User: One valine on this target catches my eye, because so many of the binder's side chains gather around it. The target is acyl carrier protein from Nitrogeniibacter aestuarii, perhaps one domain of it, and the binder is a nanobody. Here are the sequences.
Target: MKPEVIRGDVVALLRRIAPEADLDALRGDRALRAQIDIDSMDSLNILAGLAEVFGIAVPETDYGRLQTLDDIVAYVAERTGSGGG
Starting binder: QVQLQQSGGGLVQAGGSLRLSCAASGRYASLFNRGWFRQAPGKEREFVGGIRSGDGSTTYADSVRGRFTISRDDAKATVYLQMNSLKPEDTAVYYCATFRPSLTTFSASAANIWGQGTQVTVSS

Co-folded model of the target and the binder:
């Protein structure tokens, strides 16, 4: 799975959750909360969206690993990369 | 959670046309890829064609290329299969299915959710 495809899918998810955010200017290596206005409900919707769209149930112990767009993309790639050569 | 509702189908004369619909519901339904499959009596389910949600790119099985066209209406979260120049060998139950966007192929074993199926019968 190409990282750019995963990133595009994650951004599409974020746009559905936070439609007023400027995701085109988003830096992948900086915290989401430092760049766009997301609240605690948006954060919960992101986790629910990862489960629904990517089939990934994020355990509470992993919440701290998902602070940046790059973090989320890597997390998704790791959990969906089965069979990748 | 995504759910699919198929519509269309029926009996049509050889050389005719038919359009199948596959409407998806759910908050994130538009993020999933859609694929069409068919299963003729006594045969295994086979891929017909698919469309990627991200860029709208399509792919088709060789047996239907040039005759079948997949399109979409994003406002309705609906994917269509336009079937032209129909032949008796196109007779089958047609299924739509969703695929998680992380998948690169449209294999039946990778389908996430299946529609209920729609019969298409092409008489000679």
């Amino acid at each position: 799975m190409k990282p750019e495809v995963i990133r595009g899918d994650v951004v599409a998810l974020l746009r559905r959750i936070a439609p007023e955010a400027d995701l085109d200017a988003l830096r992948g290596d900086r915290a989401l909360r430092a760049q766009i206005d997301i609240d605690s409900m948006d954060s919960l919707n992101i986790l629910a969206g990862l489960a629904e769209v990517f089939g990934i149930a994020v355990p509470e112990t992993d919440y701290g690993r998902l602070q940046t767009l790059d973090d989320i993309v890597a997390y998704v790639a790791e959990r969906t990369g089965s069979g990748g050569g | 959670q995504v759910q699919l509702q198929q519509s269309g189908g029926g009996l049509v004369q050889a050389g005719g046309s038919l359009r199948l619909s596959c409407a998806a519901s759910g908050r994130y339904a538009s993020l999933f890829n859609r694929g069409w499959f068919r299963q003729a009596p006594g045969k295994e389910r086979e891929f017909v064609g698919g469309i990627r949600s991200g860029d709208g790119s399509t792919t088709y099985a060789d047996s239907v290329r040039g005759r079948f066209t997949i399109s979409r209406d994003d406002a309705k979260a609906t994917v269509y299969l336009q079937m032209n120049s129909l032949k008796p060998e196109d007779t089958a139950v047609y299924y739509c299915a969703t695929f998680r966007p992380s998948l690169t192929t449209f294999s039946a074993s990778a389908a996430n959710i299946w529609g209920q199926g729609t019969q298409v019968t092409v008489s000679s």
Which valine is it, and what surrounds it?

Advisor: It is target Val53, counting sequentially along the chain shown; the binder is numbered the same way, not by an antibody scheme. In the starting model, Tyr28, Leu31 and Phe32 from the binder's CDR1 loop pack against it, as do Arg100 and Pro101 from CDR3. Around it lie greasy target residues such as Leu13 and Phe54, and charged ones: Asp9, Arg16 and Glu52. Structures and outcomes here are all computed; every change in binding is a prediction, and none has been measured.

User: Start with CDR3. How would Pro101Ile change the binder's engagement with the target?

Advisor: It is predicted to strengthen engagement greatly, so this candidate becomes the reference. Pro101 packs on target Asp9 and Val53. Ile101 keeps both, adds Phe54, and forms a backbone-to-backbone hydrogen bond with Val53. A larger greasy side chain probably suits this patch better. Elsewhere, binder Arg52 gains a salt bridge with Asp9, and Arg27 a hydrogen bond to Asn45, while Arg100 gives up its hydrogen bond to Val53's backbone.

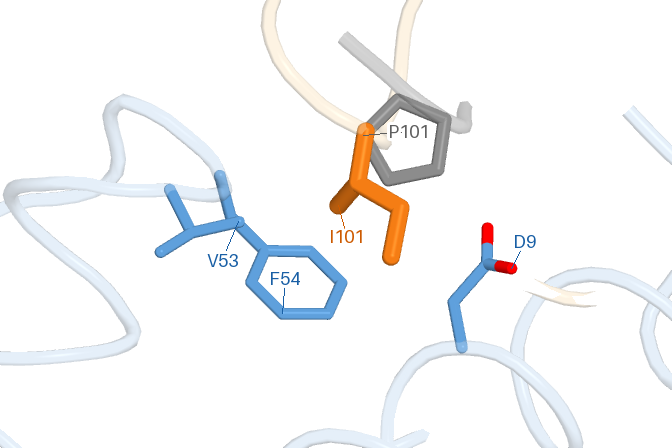
Pro101Ile in close-up, with the old side chain gray, the new one orange, and target Asp9, Val53 and Phe54 blue. These views use one predicted model apiece and draw its polar contacts as dashes; some don't hold up in repeat predictions, and the text doesn't count them.

User: Next door is Arg100. Is the interaction with the target likely to be reinforced by Arg100Ile?

Advisor: No, it is likely to be badly undermined, and the reference stays. Arg100 lies along target Val53 and Gly55. With Ile100, the model no longer settles on a trustworthy arrangement, so there are no new contacts to interpret. Isoleucine is shorter and has no polar group, which may be what this spot misses.

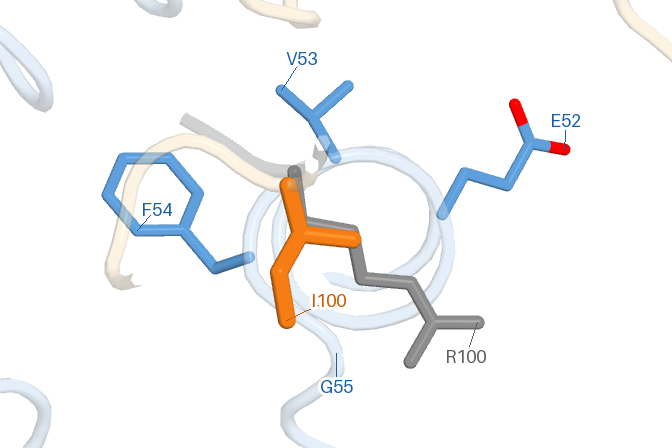
Arg100Ile laid onto the earlier design's pose, with target Glu52, Val53, Phe54 and Gly55.

User: Is it true, as my colleague thinks, that the Arg100Phe variant binds the target more poorly than the reference? I would value your opinion.

Advisor: Yes, your colleague is right as far as the prediction goes, and the expected loss is large. The reference keeps Arg100 against Val53 and Gly55. Phe100 brings a broad ring to the same place, yet its binding pose cannot be relied on. Size alone doesn't seem to replace arginine; the missing polar end is a plausible reason.

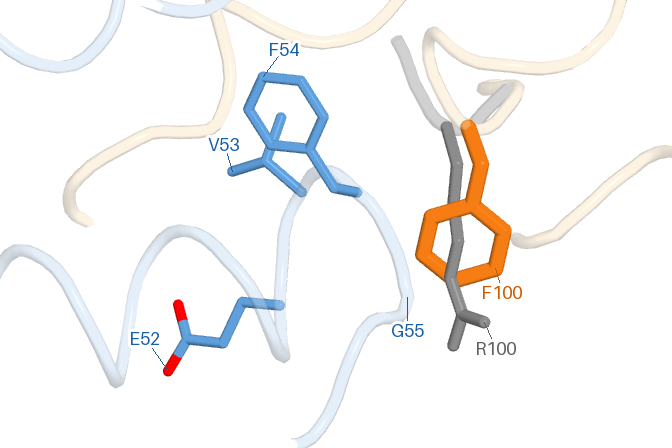
Arg100Phe laid onto the earlier design's pose, beside target Glu52, Val53, Phe54 and Gly55.

User: Moving to CDR1: relative to the reference, is the Arg27Tyr variant a tighter or a looser binder of the target?

Advisor: Tighter, by a plain margin in the prediction, and it becomes the reference. Arg27 has a backbone hydrogen bond to target Arg16 and another hydrogen bond to Asn45. Tyr27 keeps the backbone bond and lays its side chain on Arg16, losing the one to Asn45. Replacing a positive charge beside Arg16 with a neutral ring probably helps. Neighbouring Tyr28 also shifts, leaving Arg16 for Ala48 and hydrogen bonding to Gly49's backbone.

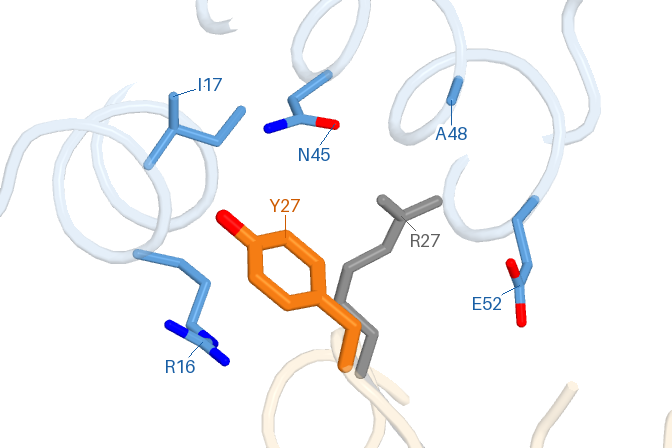
Arg27Tyr in close-up, with target Arg16, Ile17, Asn45, Ala48 and Glu52.

User: With Tyr27 now in the reference, would the Ile101Arg variant hurt the binder's grip on the target?

Advisor: Yes, it is expected to weaken binding severely, so Ile101 stays. That isoleucine packs on target Asp9, Val53 and Phe54 and holds Val53 through the backbone. No dependable pose emerges for Arg101. Arginine could in principle attract Asp9, but placing a charge against Val53 and Phe54 is the likelier problem.

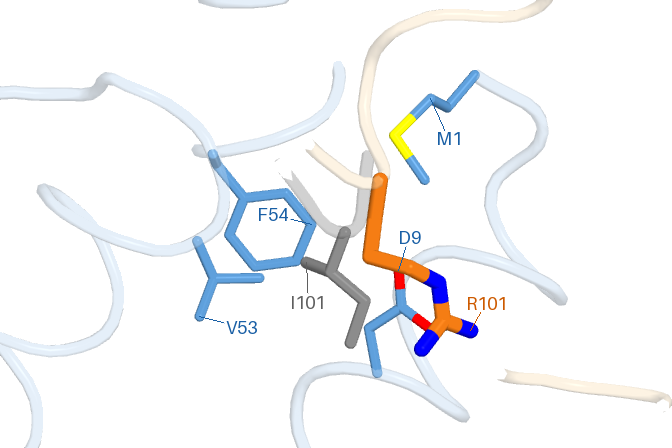
Ile101Arg in close-up, with target Met1, Asp9, Val53 and Phe54.

User: How would Tyr28Arg, in CDR1, change the binder's engagement with the target?

Advisor: It is predicted to weaken engagement drastically, and the reference is unchanged. Tyr28 packs on target Leu13, Ala48, Gly49, Glu52 and Val53, and its side chain hydrogen bonds to the backbones of Asn45 and Gly49. Arg28 yields no binding arrangement worth reading. An aromatic ring probably suits this mostly greasy surface better than a charged chain, even with Glu52 nearby.

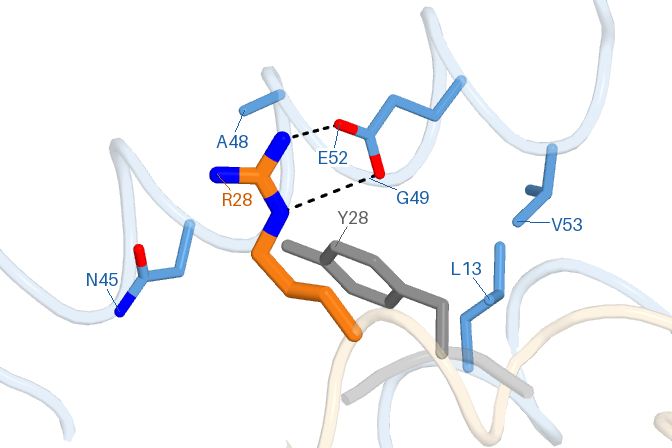
Tyr28Arg in close-up, with target Leu13, Asn45, Ala48, Gly49, Glu52 and Val53.

User: Is the interaction with the target likely to be reinforced by Ile101Pro, which restores the starting residue there?

Advisor: No, likely undermined, and by a lot; Ile101 remains. The isoleucine's packing on target Asp9, Val53 and Phe54, and its backbone bond to Val53, are what this substitution puts at stake. The modelled complex with Pro101 is too uncertain to show which survive. Proline's smaller greasy surface may contribute, in keeping with the first comparison at this position.

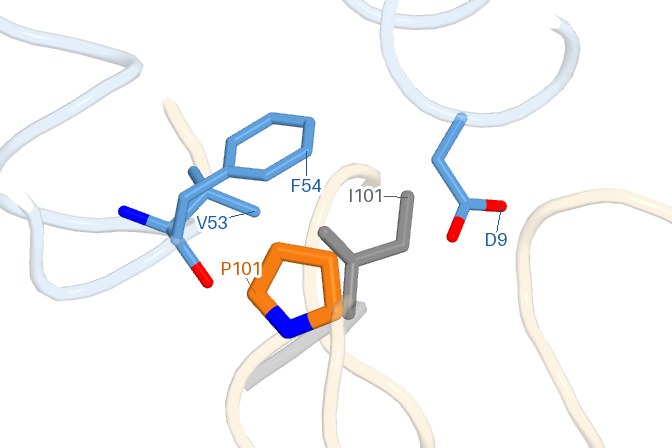
Ile101Pro laid onto the earlier design's pose, with target Asp9, Val53 and Phe54.

User: Is it true, as my colleague thinks, that the Leu31Met variant binds the target more poorly than the reference?

Advisor: Yes, your colleague's view matches the prediction: binding is plainly worse, though not drastically, and Leu31 stays. Leu31, in CDR1, packs on target Ala12, Leu13, Arg16 and Val53. Met31 keeps all but Arg16. Elsewhere, binder Arg100 and Ser102 gain hydrogen bonds to the backbones of Glu52 and Phe54, without rescuing the candidate. Methionine's longer, more flexible chain may simply fit less well.

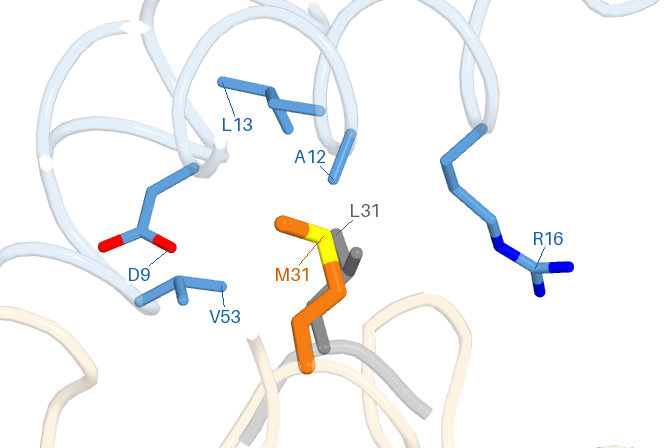
Leu31Met in close-up, with target Asp9, Ala12, Leu13, Arg16 and Val53.

User: Relative to the reference, is the Arg100Tyr variant a tighter or a looser binder of the target?

Advisor: Neither; the predicted affinity about matches the reference, which is kept. Arg100 now packs on target Val53, Phe54 and Gly55, and Tyr100 covers the same three. Unlike isoleucine or phenylalanine, tyrosine joins a sizeable side chain to a polar end. That combination may be why it can stand in for arginine.

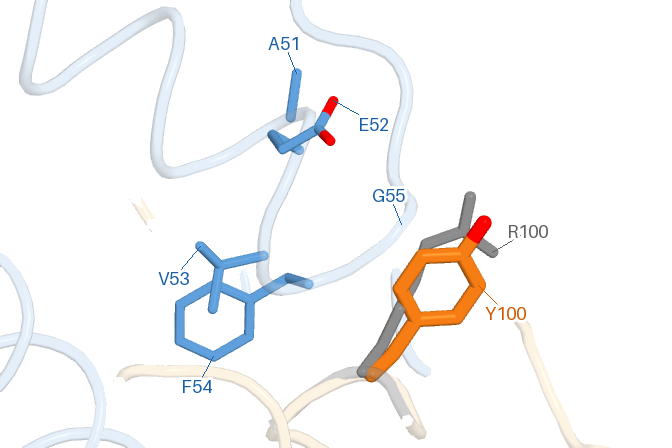
Arg100Tyr in close-up, with target Ala51, Glu52, Val53, Phe54 and Gly55.

User: Would the Tyr27Trp variant hurt the binder's grip on the target?

Advisor: Yes, it is predicted to weaken binding heavily, so Tyr27 stays. Tyr27 packs on target Arg16 and has a backbone hydrogen bond to it. Trp27 is aromatic too, but the model offers no convincing placement for it. Its greater bulk is a possible cause; being aromatic is evidently not enough.

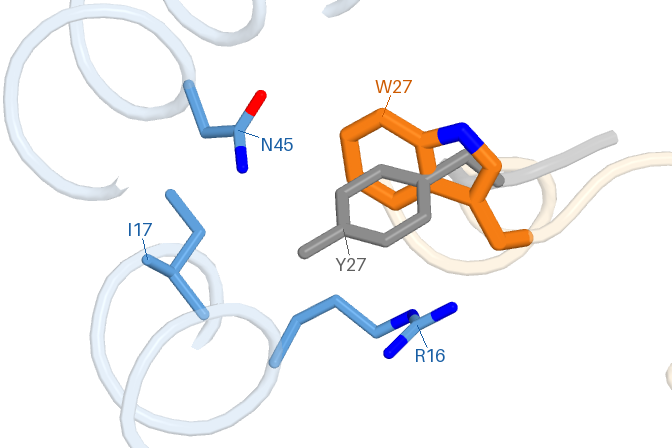
Tyr27Trp laid onto the earlier design's pose, with target Arg16, Ile17 and Asn45.

User: How would Leu31Val change the binder's engagement with the target?

Advisor: It is predicted to strengthen engagement by a plain margin, and Val31 enters the reference. Leu31 and Val31 touch the same target residues: Ala12, Leu13, Arg16 and Val53. The contacts therefore don't explain the gain. A more compact greasy side chain may fit better here.

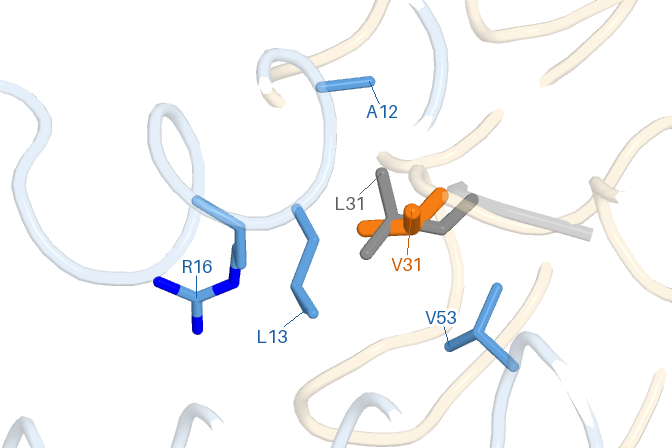
Leu31Val in close-up, with target Ala12, Leu13, Arg16 and Val53.

User: With Val31 in place, is the interaction with the target likely to be reinforced by Tyr27Arg, the starting residue at that position?

Advisor: No, likely undermined, and severely; Tyr27 is retained. It now packs on target Arg16 and Asn45 while keeping its backbone bond to Arg16. Arg27 was modelled in place earlier, alongside Leu31, but beside Val31 it gives no firm pose. Two like charges, Arg27 and target Arg16, are a likely handicap, though the contacts don't show why the penalty is so large now.

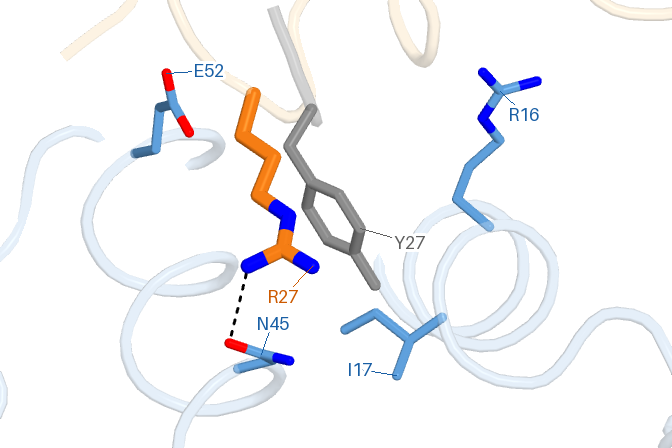
Tyr27Arg in close-up, with target Arg16, Ile17, Asn45 and Glu52.

User: Is it true, as my colleague thinks, that the Tyr27His variant binds the target more poorly than the reference?

Advisor: Yes, the prediction sides with your colleague, and the gap is large. The reference keeps Tyr27 on target Arg16 and Asn45. His27 also has a polar ring, but a smaller one, and its position against the target is left unresolved. The reduced surface is one possible reason.

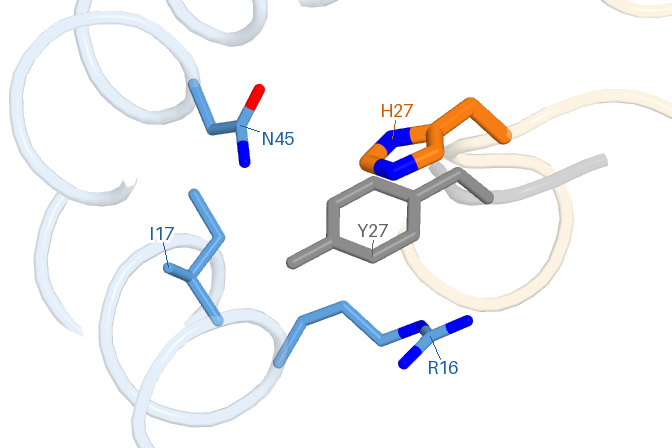
Tyr27His in close-up, with target Arg16, Ile17 and Asn45.

User: Relative to the reference, is the Ile101Lys variant a tighter or a looser binder of the target?

Advisor: Looser, by a wide predicted margin, so Ile101 stays. It packs on target Asp9, Val53 and Phe54 and shares a backbone hydrogen bond with Val53. Lys101 leaves the modelled interface unreliable. As with arginine here, a positive charge probably sits poorly against the greasy pair, despite Asp9 nearby.

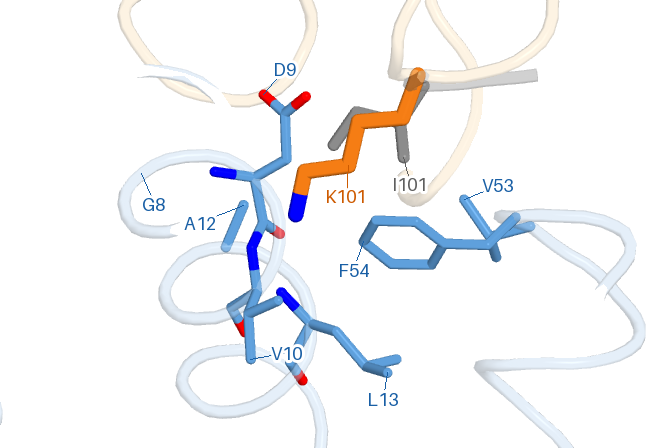
Ile101Lys laid onto the earlier design's pose, with target Gly8, Asp9, Val10, Ala12, Leu13, Val53 and Phe54.

User: Would the Tyr27Asp variant hurt the binder's grip on the target?

Advisor: Yes, it is expected to weaken binding greatly, and Tyr27 is kept. An acid might seem a natural partner for target Arg16, yet the prediction finds no stable answer for Asp27. Aspartate is much smaller than tyrosine and has no ring to cover Arg16 and Asn45, which probably outweighs any attraction of charge.

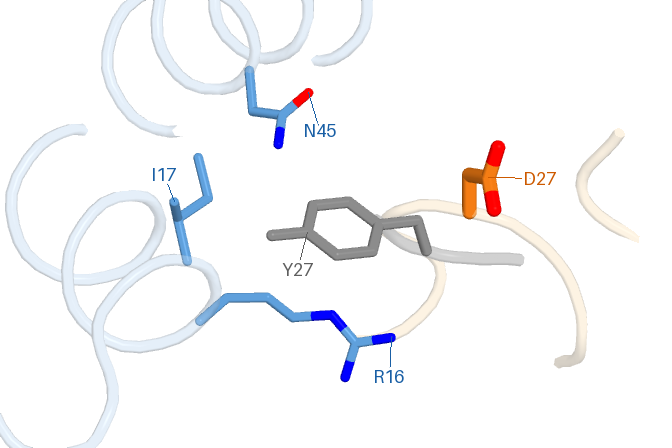
Tyr27Asp in close-up, with target Arg16, Ile17 and Asn45.

User: Turning to CDR2, how would Gly54Leu change the binder's engagement with the target?

Advisor: It is predicted to weaken engagement severely, and Gly54 stays. Glycine has no side chain and makes only marginal contact with target Gly8, Asp9 and Ala12. Leu54 leaves the complex without a credible pose. Its added bulk probably has too little room here.

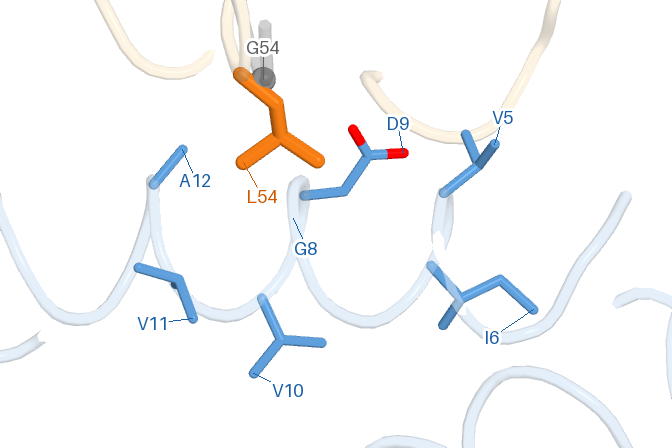
Gly54Leu laid onto the earlier design's pose, with target Val5, Ile6, Gly8, Asp9, Val10, Val11 and Ala12.

User: Is the interaction with the target likely to be reinforced by Gly54Ile?

Advisor: No, likely undermined, again by a large margin, so the reference holds. Gly54 only grazes target Gly8, Asp9 and Ala12. Ile54 is branched differently from leucine, but its placement is just as doubtful. Bulk again looks like the likely obstacle.

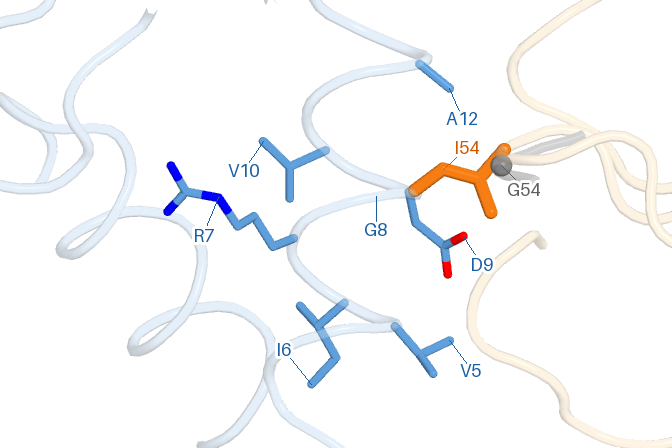
Gly54Ile laid onto the earlier design's pose, with target Val5, Ile6, Arg7, Gly8, Asp9, Val10 and Ala12.

User: Is it true, as my colleague thinks, that the Phe32Leu variant, back in CDR1, binds the target more poorly than the reference?

Advisor: Yes, the prediction agrees with your colleague, and the loss is large; Phe32 stays. It packs on target Glu52 and Val53. Leu32 is still greasy but has no aromatic ring, and its modelled pose is not secure. The loss of that flat surface is a reasonable explanation.

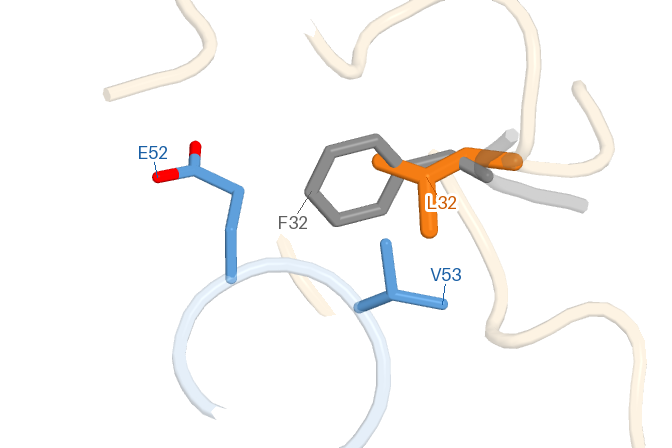
Phe32Leu in close-up, with target Glu52 and Val53.

User: Which design stands as the overall best, and how does it compare with the start?

Advisor: It is the reference carrying Arg27Tyr, Leu31Val and Pro101Ile, predicted to bind far better than the starting design, with a confidently modelled interface.
Final binder: QVQLQQSGGGLVQAGGSLRLSCAASGYYASVFNRGWFRQAPGKEREFVGGIRSGDGSTTYADSVRGRFTISRDDAKATVYLQMNSLKPEDTAVYYCATFRISLTTFSASAANIWGQGTQVTVSS

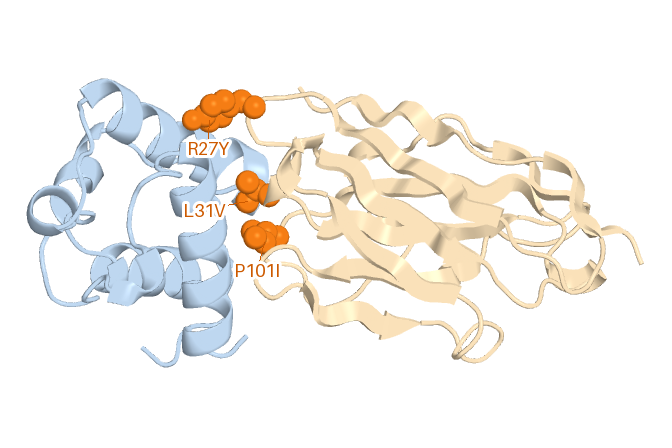
The whole final complex, target pale blue and binder pale orange, with the side chains that differ from the start as orange spheres.

User: So what does this target want from a binder?

Advisor: The predictions favor a snug, largely greasy surface around target Val53, with polar groups at chosen points. At 101, they favor isoleucine against Val53 and Phe54; proline, arginine and lysine all fare far worse. At 31, compact valine is preferred to leucine, and leucine to methionine.

The aromatic positions are more particular. Tyr27 suits Arg16 and Asn45 better than arginine, tryptophan, histidine or aspartate, so neither a ring nor an opposite charge is sufficient. Tyr28 and Phe32 are best kept, though each was tested with only one replacement.

At 100, a long side chain with a polar end seems to be needed: arginine and tyrosine are about equal, while isoleucine and phenylalanine lose badly. Gly54 should stay small, since both bulky replacements are predicted to be very harmful. Binder Arg52's salt bridge with Asp9 is worth preserving, but it arose alongside Pro101Ile and was never tested alone, so its own contribution is unknown.

Above all, avoid placing positive charge against Val53 and Phe54, or bulk where CDR2 passes close to the target. Whether the final design really binds remains unknown.